# Computational Substitution Study of a Minibinder Against an Antibiotic Biosynthesis Monooxygenase

The target was an antibiotic biosynthesis monooxygenase from Thermodesulfobacteriota; the sequence may be a single domain of it.

Target sequence: MILNEGGIMIVLTATMKAKEGSGNDLENIIKGTAPKFLKDPGCMDYKVHRRMDNADLFFFYEKYEDHDALAYHAATPHFKEMFAAMKPLLDGKAEILMYKEI

The site combined two helical stretches (His67 to Ala75 and Phe79 to Lys87), strand residues Leu12, Met16, Ile96, Met98 and Lys100, and a loop containing Leu90, Lys93 and Ala94. Much of it was greasy, with lysines at positions 80, 87, 93 and 100 and an acidic residue, Asp68.

The binder was a 69-residue helical minibinder.

Starting design: MSEAFRRLLEAAKEAAKELGEEAADEAEETGRRIYEAVKEAGLDDSSYFSQLFRYYVDIMFDVFEYLNQ

Its helix 3 supplied most of the contacts, helix 1 touched the target around His67 to Ala71, and Asp44, in a loop, formed a salt bridge with target Lys100. Each mutant was compared with the incumbent, the best design so far, and replaced it only if ranked higher. All structures were computed, and every verdict on binding rests on a predicted score for the interface, not on a measurement.

## 1. Arg7Gln and Ser50Gly

Arg7, on binder helix 1, packed against target Ala71. Ser50, on helix 3, packed against target Met98. The substitutions shortened one side chain and removed the other.

The mutant underperformed the incumbent in silico, and the starting design was retained. No reliable placement was predicted, so new contacts could not be read. Glycine has no side chain to offer Met98, which may have contributed.

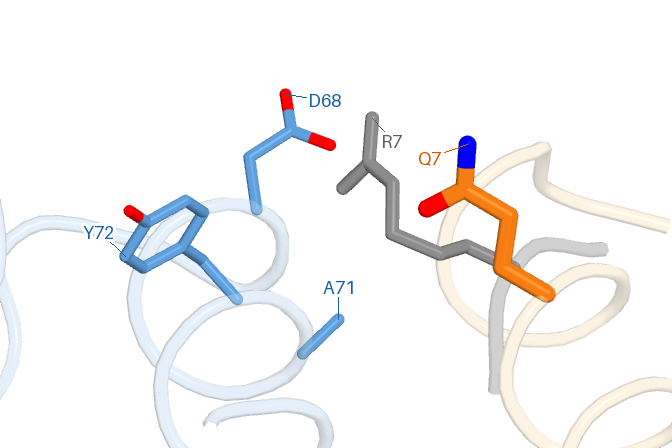
Close-up of Arg7Gln laid onto the earlier design's pose, with the old side chain in gray, the new one in orange and target residues Asp68, Ala71 and Tyr72 in blue. These views use one predicted model apiece and draw its polar contacts as dashes; some don't hold up in repeat predictions, and the text doesn't count them.

## 2. Phe49Thr and Phe53Gly

Both phenylalanines sat on helix 3. Phe49 packed on target His67, Leu70, Ala71 and Met98; Phe53 packed on Leu12, Leu70, Ala74, Ile96 and Met98.

The pair was predicted to weaken binding severely, leaving the incumbent unchanged. The model did not settle on a trustworthy interface. The likely reason is the loss of two large greasy side chains from a greasy part of the target, though their separate costs are unknown.

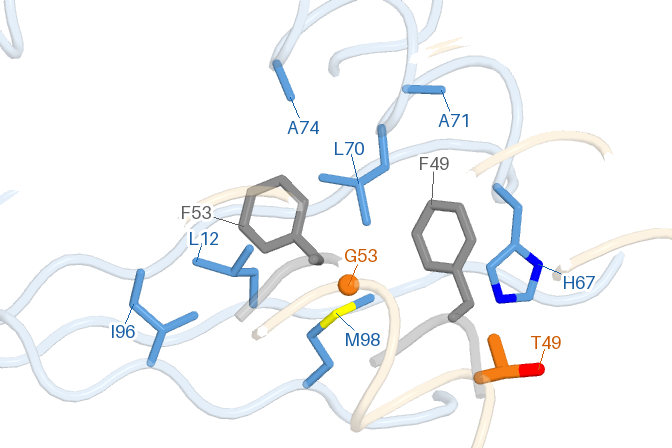
Close-up of Phe53Gly and Phe49Thr beside target residues Leu12, His67, Leu70, Ala71, Ala74, Ile96 and Met98.

## 3. Ser46Leu and Phe53Leu

Ser46, at the start of helix 3, made only marginal contact with target His67 and Lys100. Phe53 again faced Leu12, Leu70, Ala74, Ile96 and Met98, and here became a smaller, non-aromatic but still greasy residue.

This mutant was predicted to be strongly destabilized as a complex, and the incumbent stood. Its pose was too uncertain to interpret. Leucine's lack of an aromatic ring at position 53 may have mattered, but Ser46Leu could also have contributed.

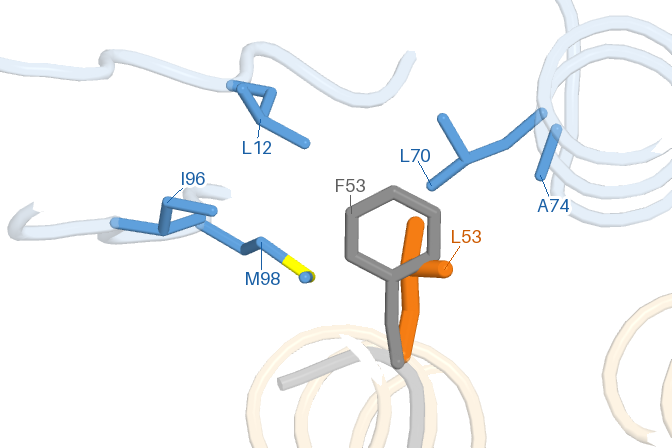
Close-up of Phe53Leu beside target residues Leu12, Leu70, Ala74, Ile96 and Met98.

## 4. Met60Leu and Phe64Glu

Met60 packed on target Lys80 and Phe83. Phe64, one helical turn further along helix 3, packed on Phe83, Ala84 and Lys87.

Together the substitutions were predicted to strengthen binding, and both were carried forward in a new incumbent. Leu60 packed on target Phe79 and Phe83, while Glu64 made no steady contact. The unchanged Phe61 gained Met16 and lost Lys87. Leucine preserved a greasy contact at position 60, but the contacts do not fully explain the gain.

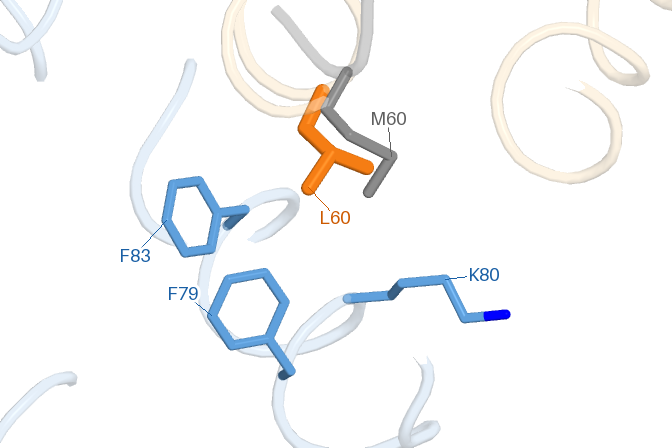
Close-up of Met60Leu beside target residues Phe79, Lys80 and Phe83.

## 5. Ser46Glu and Arg54Lys

Ser46 still grazed target His67 and Lys100. Arg54, in the middle of helix 3, used its side chain to hydrogen-bond to the backbone of target Ile96. Lysine kept the positive charge there, while glutamate placed a negative charge near Lys100.

The double substitution was predicted to be very harmful, and the incumbent held. No dependable pose emerged. Charge attraction to Lys100 evidently did not rescue the mutant; loss of the arginine's hydrogen bond is a possible cause.

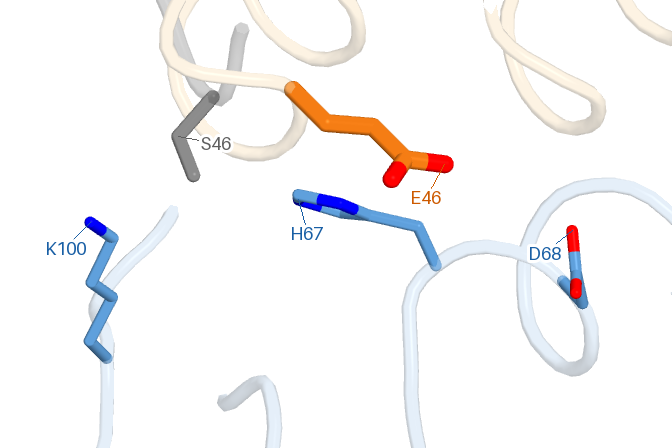
Close-up of Ser46Glu laid onto the earlier design's pose, beside target residues His67, Asp68 and Lys100.

## 6. Glu3Ser, Ser46Asp, Phe49Trp and Val57Ala

Glu3, on helix 1, lay at the edge of contact with target Asp68, and Ser46 was similarly marginal near His67 and Lys100. Phe49 packed on His67, Leu70, Ala71 and Met98. Val57 packed on Phe83 and Ile96.

The quadruple mutant fell far below the incumbent in predicted binding and was discarded. With no credible arrangement at the interface, the four effects could not be separated. Alanine's smaller greasy surface at position 57 may have been one cost.

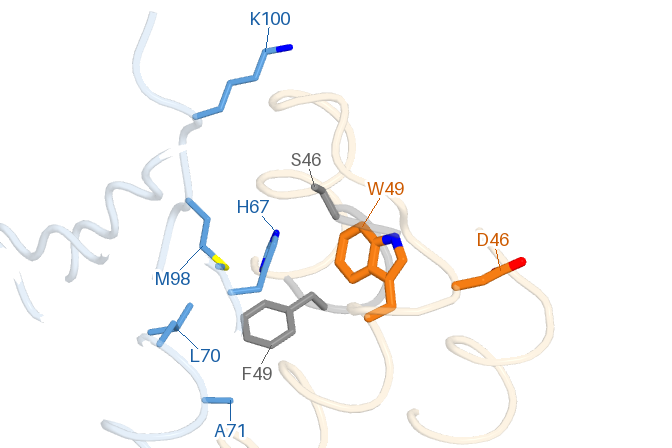
Close-up of Phe49Trp and Ser46Asp beside target residues His67, Leu70, Ala71, Met98 and Lys100.

## 7. Ala11Leu, Val38Thr, Phe53Tyr and Phe61Tyr

Ala11, on helix 1, scarcely reached target Ala75, and Val38, on helix 2, made no steady contact. Phe53 packed on Leu12, Leu70, Ala74, Ile96 and Met98. Phe61 packed on Met16, Phe83, Leu90 and Ala94.

The combination outperformed the incumbent in silico, and all four substitutions were retained. Leu11 packed on target Ala74 and Ala75; Thr38 remained without steady contact. Tyr53 kept most of its predecessor's contacts. Tyr61 packed on Phe83, Lys87, Gly92 and Lys93, and its side chain hydrogen-bonded to the backbone of Gly92. Greater greasy contact from Leu11 and the added polar contact from Tyr61 plausibly helped, but neither was isolated.

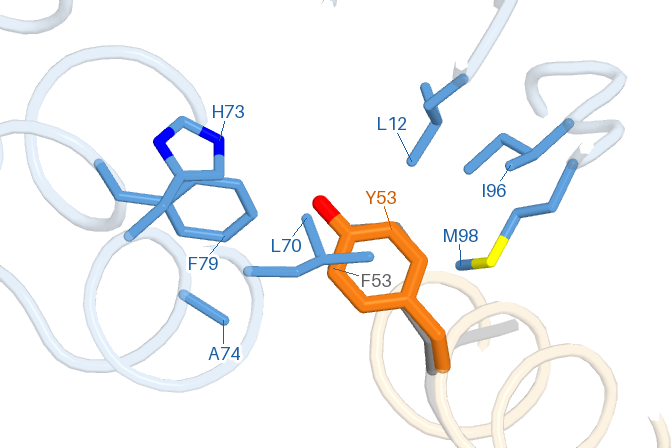
Close-up of Phe53Tyr beside target residues Leu12, Leu70, His73, Ala74, Phe79, Ile96 and Met98.

## 8. Phe49Thr and Tyr61Gln

Phe49 now packed on target His67 and Leu70. Tyr61 packed on Phe83, Lys87, Gly92 and Lys93 and held its hydrogen bond to the Gly92 backbone.

The mutant was predicted to bind less well, so the incumbent remained in place. Thr49 kept only His67, and Gln61 kept Phe83 and Lys93 without the hydrogen bond. Small gains by Arg7, Leu8 and Tyr53 did not compensate. Both replacements gave up an aromatic ring, a likely source of the loss.

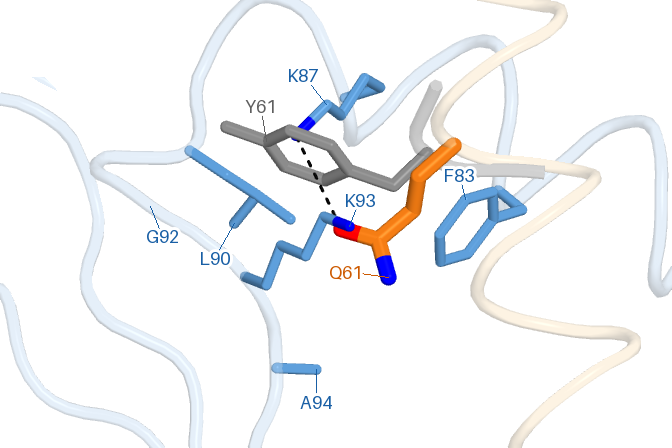
Close-up of Tyr61Gln beside target residues Phe83, Lys87, Leu90, Gly92, Lys93 and Ala94.

## 9. Leu11Met, Ser50Phe, Tyr53Gln and Tyr61Glu

Leu11 packed on target Ala74 and Ala75, and Ser50 on Met98. Tyr53 packed on Leu12, Leu70, Ile96 and Met98, while Tyr61 retained its contacts around Phe83, Lys87, Gly92 and Lys93.

Predicted binding dropped sharply, and none of the substitutions was adopted. The new interface could not be modelled with confidence. Glutamine is a poor match for the greasy residues around position 53, which may explain part of the drop.

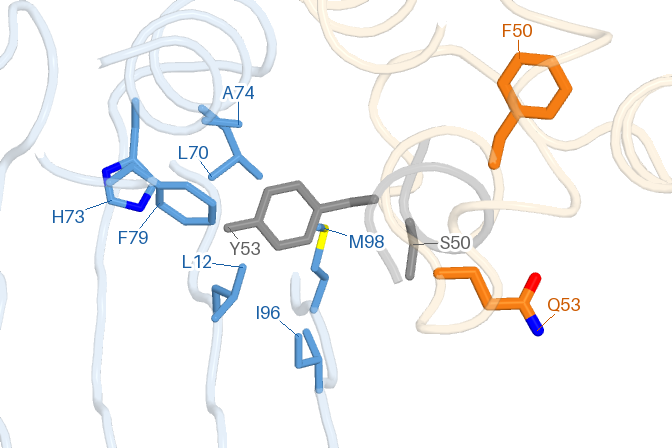
Close-up of Tyr53Gln and Ser50Phe laid onto the earlier design's pose, beside target residues Leu12, Leu70, His73, Ala74, Phe79, Ile96 and Met98.

## 10. Arg7Leu and Tyr56Leu

Arg7 lightly touched target Ala71 and Ala75. Tyr56, on helix 3, packed on Ala74, and its side chain hydrogen-bonded to the Ala74 backbone.

The pair was predicted to be harmful, and the incumbent survived. Leu7 packed more fully on Ala71 and Ala75, and Leu8 gained Ala71, yet Leu56 only skimmed Ala74. Leucine cannot replace tyrosine's side-chain hydrogen bond, a plausible reason that the added greasy contact was not enough.

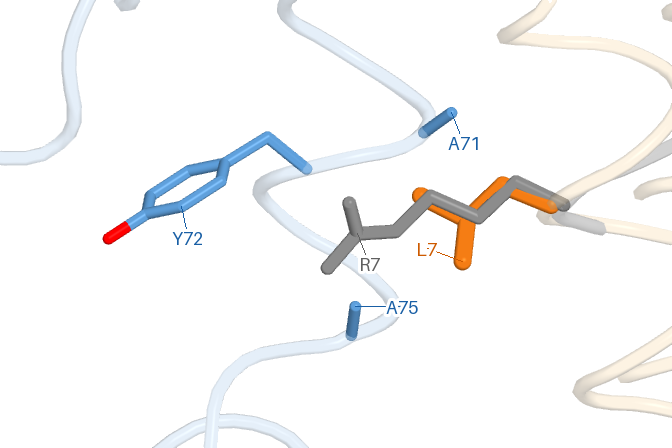
Close-up of Arg7Leu beside target residues Ala71, Tyr72 and Ala75.

## 11. Arg7Gln, Asp44Thr, Tyr53Met and Tyr61Ala

Arg7 made light contact with target Ala71 and Ala75, and Asp44 formed its salt bridge with Lys100. Tyr53 packed on Leu12, Leu70, Ile96 and Met98. Tyr61 combined packing near Phe83 and the lysines with its hydrogen bond to Gly92.

The complex was predicted to be greatly destabilized, and the incumbent was kept. No pose was firm enough to show replacement contacts. Uncharged threonine could not maintain the salt bridge, but three other substitutions share any blame.

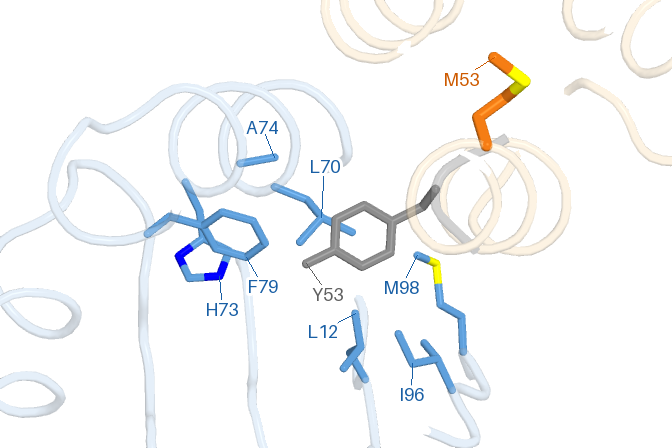
Close-up of Tyr53Met laid onto the earlier design's pose, beside target residues Leu12, Leu70, His73, Ala74, Phe79, Ile96 and Met98.

## 12. Leu11Phe and Asp62Tyr

Leu11 packed on target Ala74 and Ala75. Asp62, on helix 3, formed a salt bridge with Lys93.

In silico, the mutant lagged far behind the incumbent, which was not replaced. Phe11 kept Ala75 but lost Ala74, and Tyr62 came only marginally near Lys93. The backbone of Ala4 regained a hydrogen bond to Asp68. Loss of the negative charge opposite Lys93 probably contributed, although the larger residue at position 11 may have done so too.

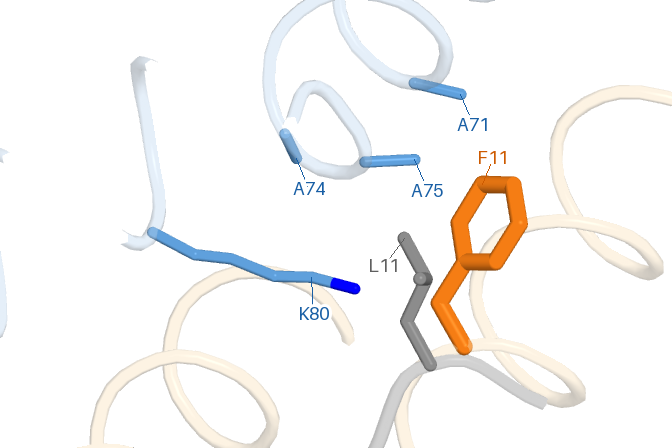
Close-up of Leu11Phe beside target residues Ala71, Ala74, Ala75 and Lys80.

## 13. Val57Trp and Asp58Glu

Val57 packed on target Phe83 and Ile96. Its neighbor Asp58 packed on Lys93. The substitutions introduced a much larger aromatic side chain and a longer acid.

The mutant was predicted to bind more strongly and became the incumbent with both changes. Trp57 packed on Met16, Phe79, Phe83, Ala94 and Ile96, while Glu58 packed on Lys93 and formed a salt bridge with it. Broader greasy contact and complementary charge offer a reasonable explanation, without showing which mattered more.

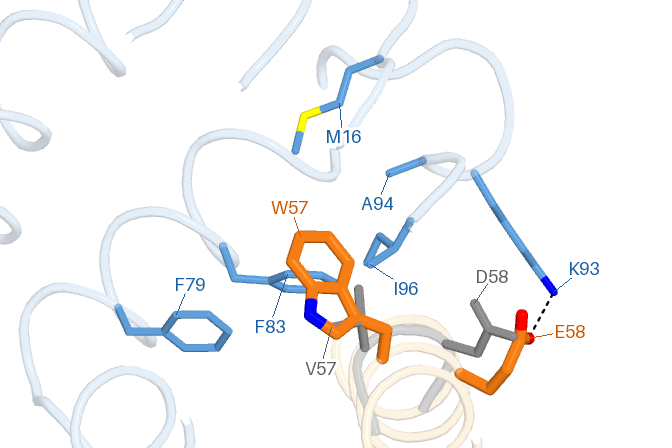
Close-up of Val57Trp and Asp58Glu beside target residues Met16, Phe79, Phe83, Lys93, Ala94 and Ile96.

## 14. Glu3Arg and Trp57Ile

Glu3 remained at the fringe of target Asp68. Trp57 spanned Met16, Phe79, Phe83, Ala94 and Ile96.

The exchange was predicted to weaken binding, and the incumbent was preserved. Arg3 still only brushed Asp68, despite its opposite charge. Ile57 retained just Phe79 and Ile96, while Arg54 and Tyr56 each lost a packing contact. The smaller side chain at position 57 was the likelier cause.

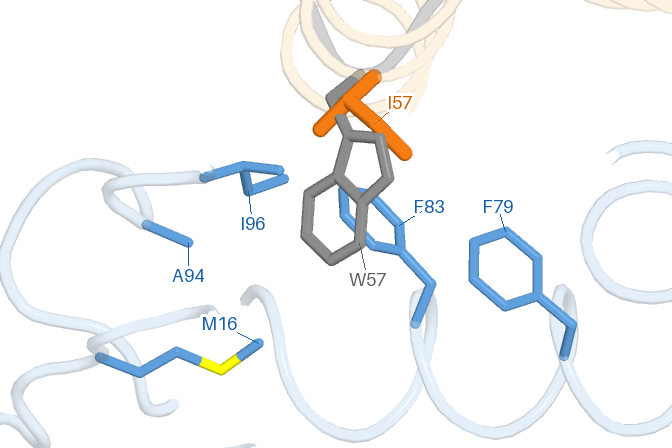
Close-up of Trp57Ile beside target residues Met16, Phe79, Phe83, Ala94 and Ile96.

## 15. Arg54Lys and Trp57Ile

Arg54 packed on target Ile96 and hydrogen-bonded to its backbone. Trp57 kept its broad contact with Met16, Phe79, Phe83, Ala94 and Ile96.

A large loss of binding was predicted, and neither change was accepted. Lys54 made slight contact with Ile96 and Leu97 without the hydrogen bond; Ile57 again held only Phe79 and Ile96. New contacts from Ala4 and Phe5 did not offset these losses. Both the missing hydrogen bond and the smaller residue at 57 may have contributed.

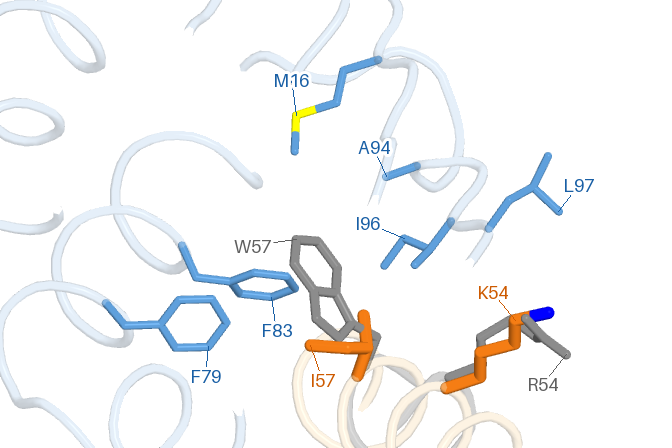
Close-up of Trp57Ile and Arg54Lys beside target residues Met16, Phe79, Phe83, Ala94, Ile96 and Leu97.

## 16. Ala37Glu, Ser46Glu, Tyr53Phe and Trp57Ile

Ala37, on helix 2, had no steady target contact. Ser46 now hydrogen-bonded to target His67. Tyr53 packed on Leu12, Leu70, Ile96 and Met98, and Trp57 on Met16, Phe79, Phe83, Ala94 and Ile96.

The mutant was predicted to be far inferior, so the incumbent stayed. Glu37 remained without steady contact, and Glu46 packed on His67 and Lys100. Phe53 lost Ile96, and Ile57 kept only Phe79 and Ile96. Reduced greasy contact is a likely factor, but the four effects cannot be divided.

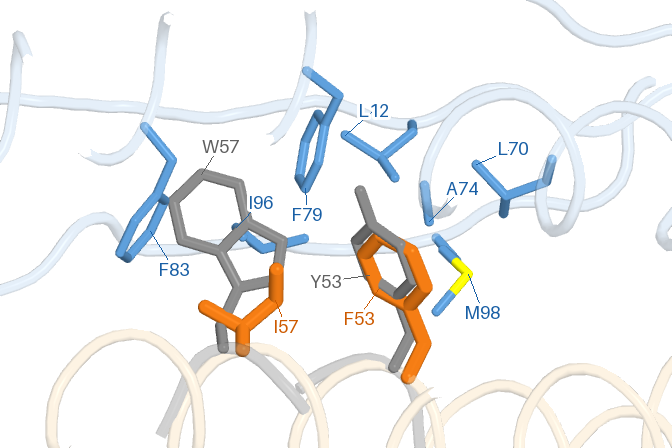
Close-up of Tyr53Phe and Trp57Ile beside target residues Leu12, Leu70, Ala74, Phe79, Phe83, Ile96 and Met98.

## Final Design

The mutant from section 13 was the overall best, and was predicted to bind far better than the starting design. It carried eight substitutions: Ala11Leu, Val38Thr, Phe53Tyr, Val57Trp, Asp58Glu, Met60Leu, Phe61Tyr and Phe64Glu.

Final design: MSEAFRRLLELAKEAAKELGEEAADEAEETGRRIYEATKEAGLDDSSYFSQLYRYYWEILYDVEEYLNQ

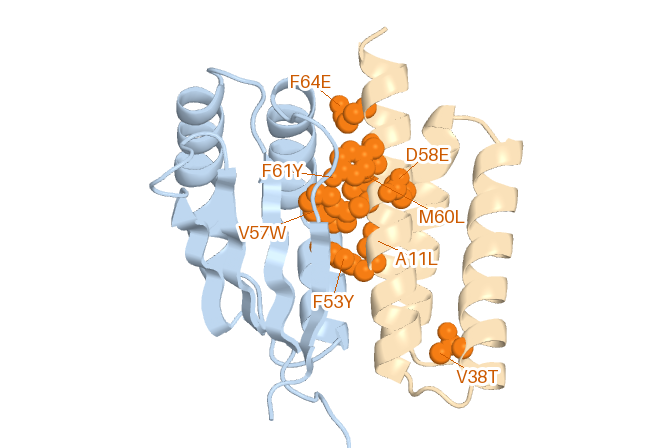
The whole final complex, with the target in pale blue, the binder in pale orange and side chains that differ from the starting design as orange spheres.

## What This Target Wanted from a Binder

The predictions favored a helix 3 rich in aromatic side chains. Position 53 favored an aromatic residue against target Leu12, Leu70, Ile96 and Met98: glycine, leucine, glutamine and methionine all appeared in mutants that fared far worse. Tyrosine was carried forward, but its advantage over phenylalanine was never isolated. At position 57, tryptophan covered the most greasy surface, and mutants with alanine or isoleucine fared worse. Phenylalanine at 49 and tyrosine at 61 were also favored over the alternatives tried after they were in place, always with other changes present.

Polar contacts needed suitable partners. The predictions favored arginine at 54 and tyrosine at 56, whose side chains hydrogen-bonded to the target's backbone, and acids at 44, 58 and 62 facing Lys100 or Lys93. Glutamate at 64 was compatible with the best design, where it packed near Lys87. Acid near a lysine was not a sufficient rule, however: mutants with aspartate or glutamate at 46 all lost, as did one with glutamate at 61.

Leucine suited positions 11 and 60 in the best design; methionine and phenylalanine at 11 appeared only in much poorer mutants. Serine at 46 and 50 was best left alone. Overall, the predictions advise against shrinking the aromatic residues of helix 3, exchanging Arg54 for lysine, or removing the acids that face lysines. Because every mutant combined several substitutions, these remain supported tendencies rather than proven single-residue effects.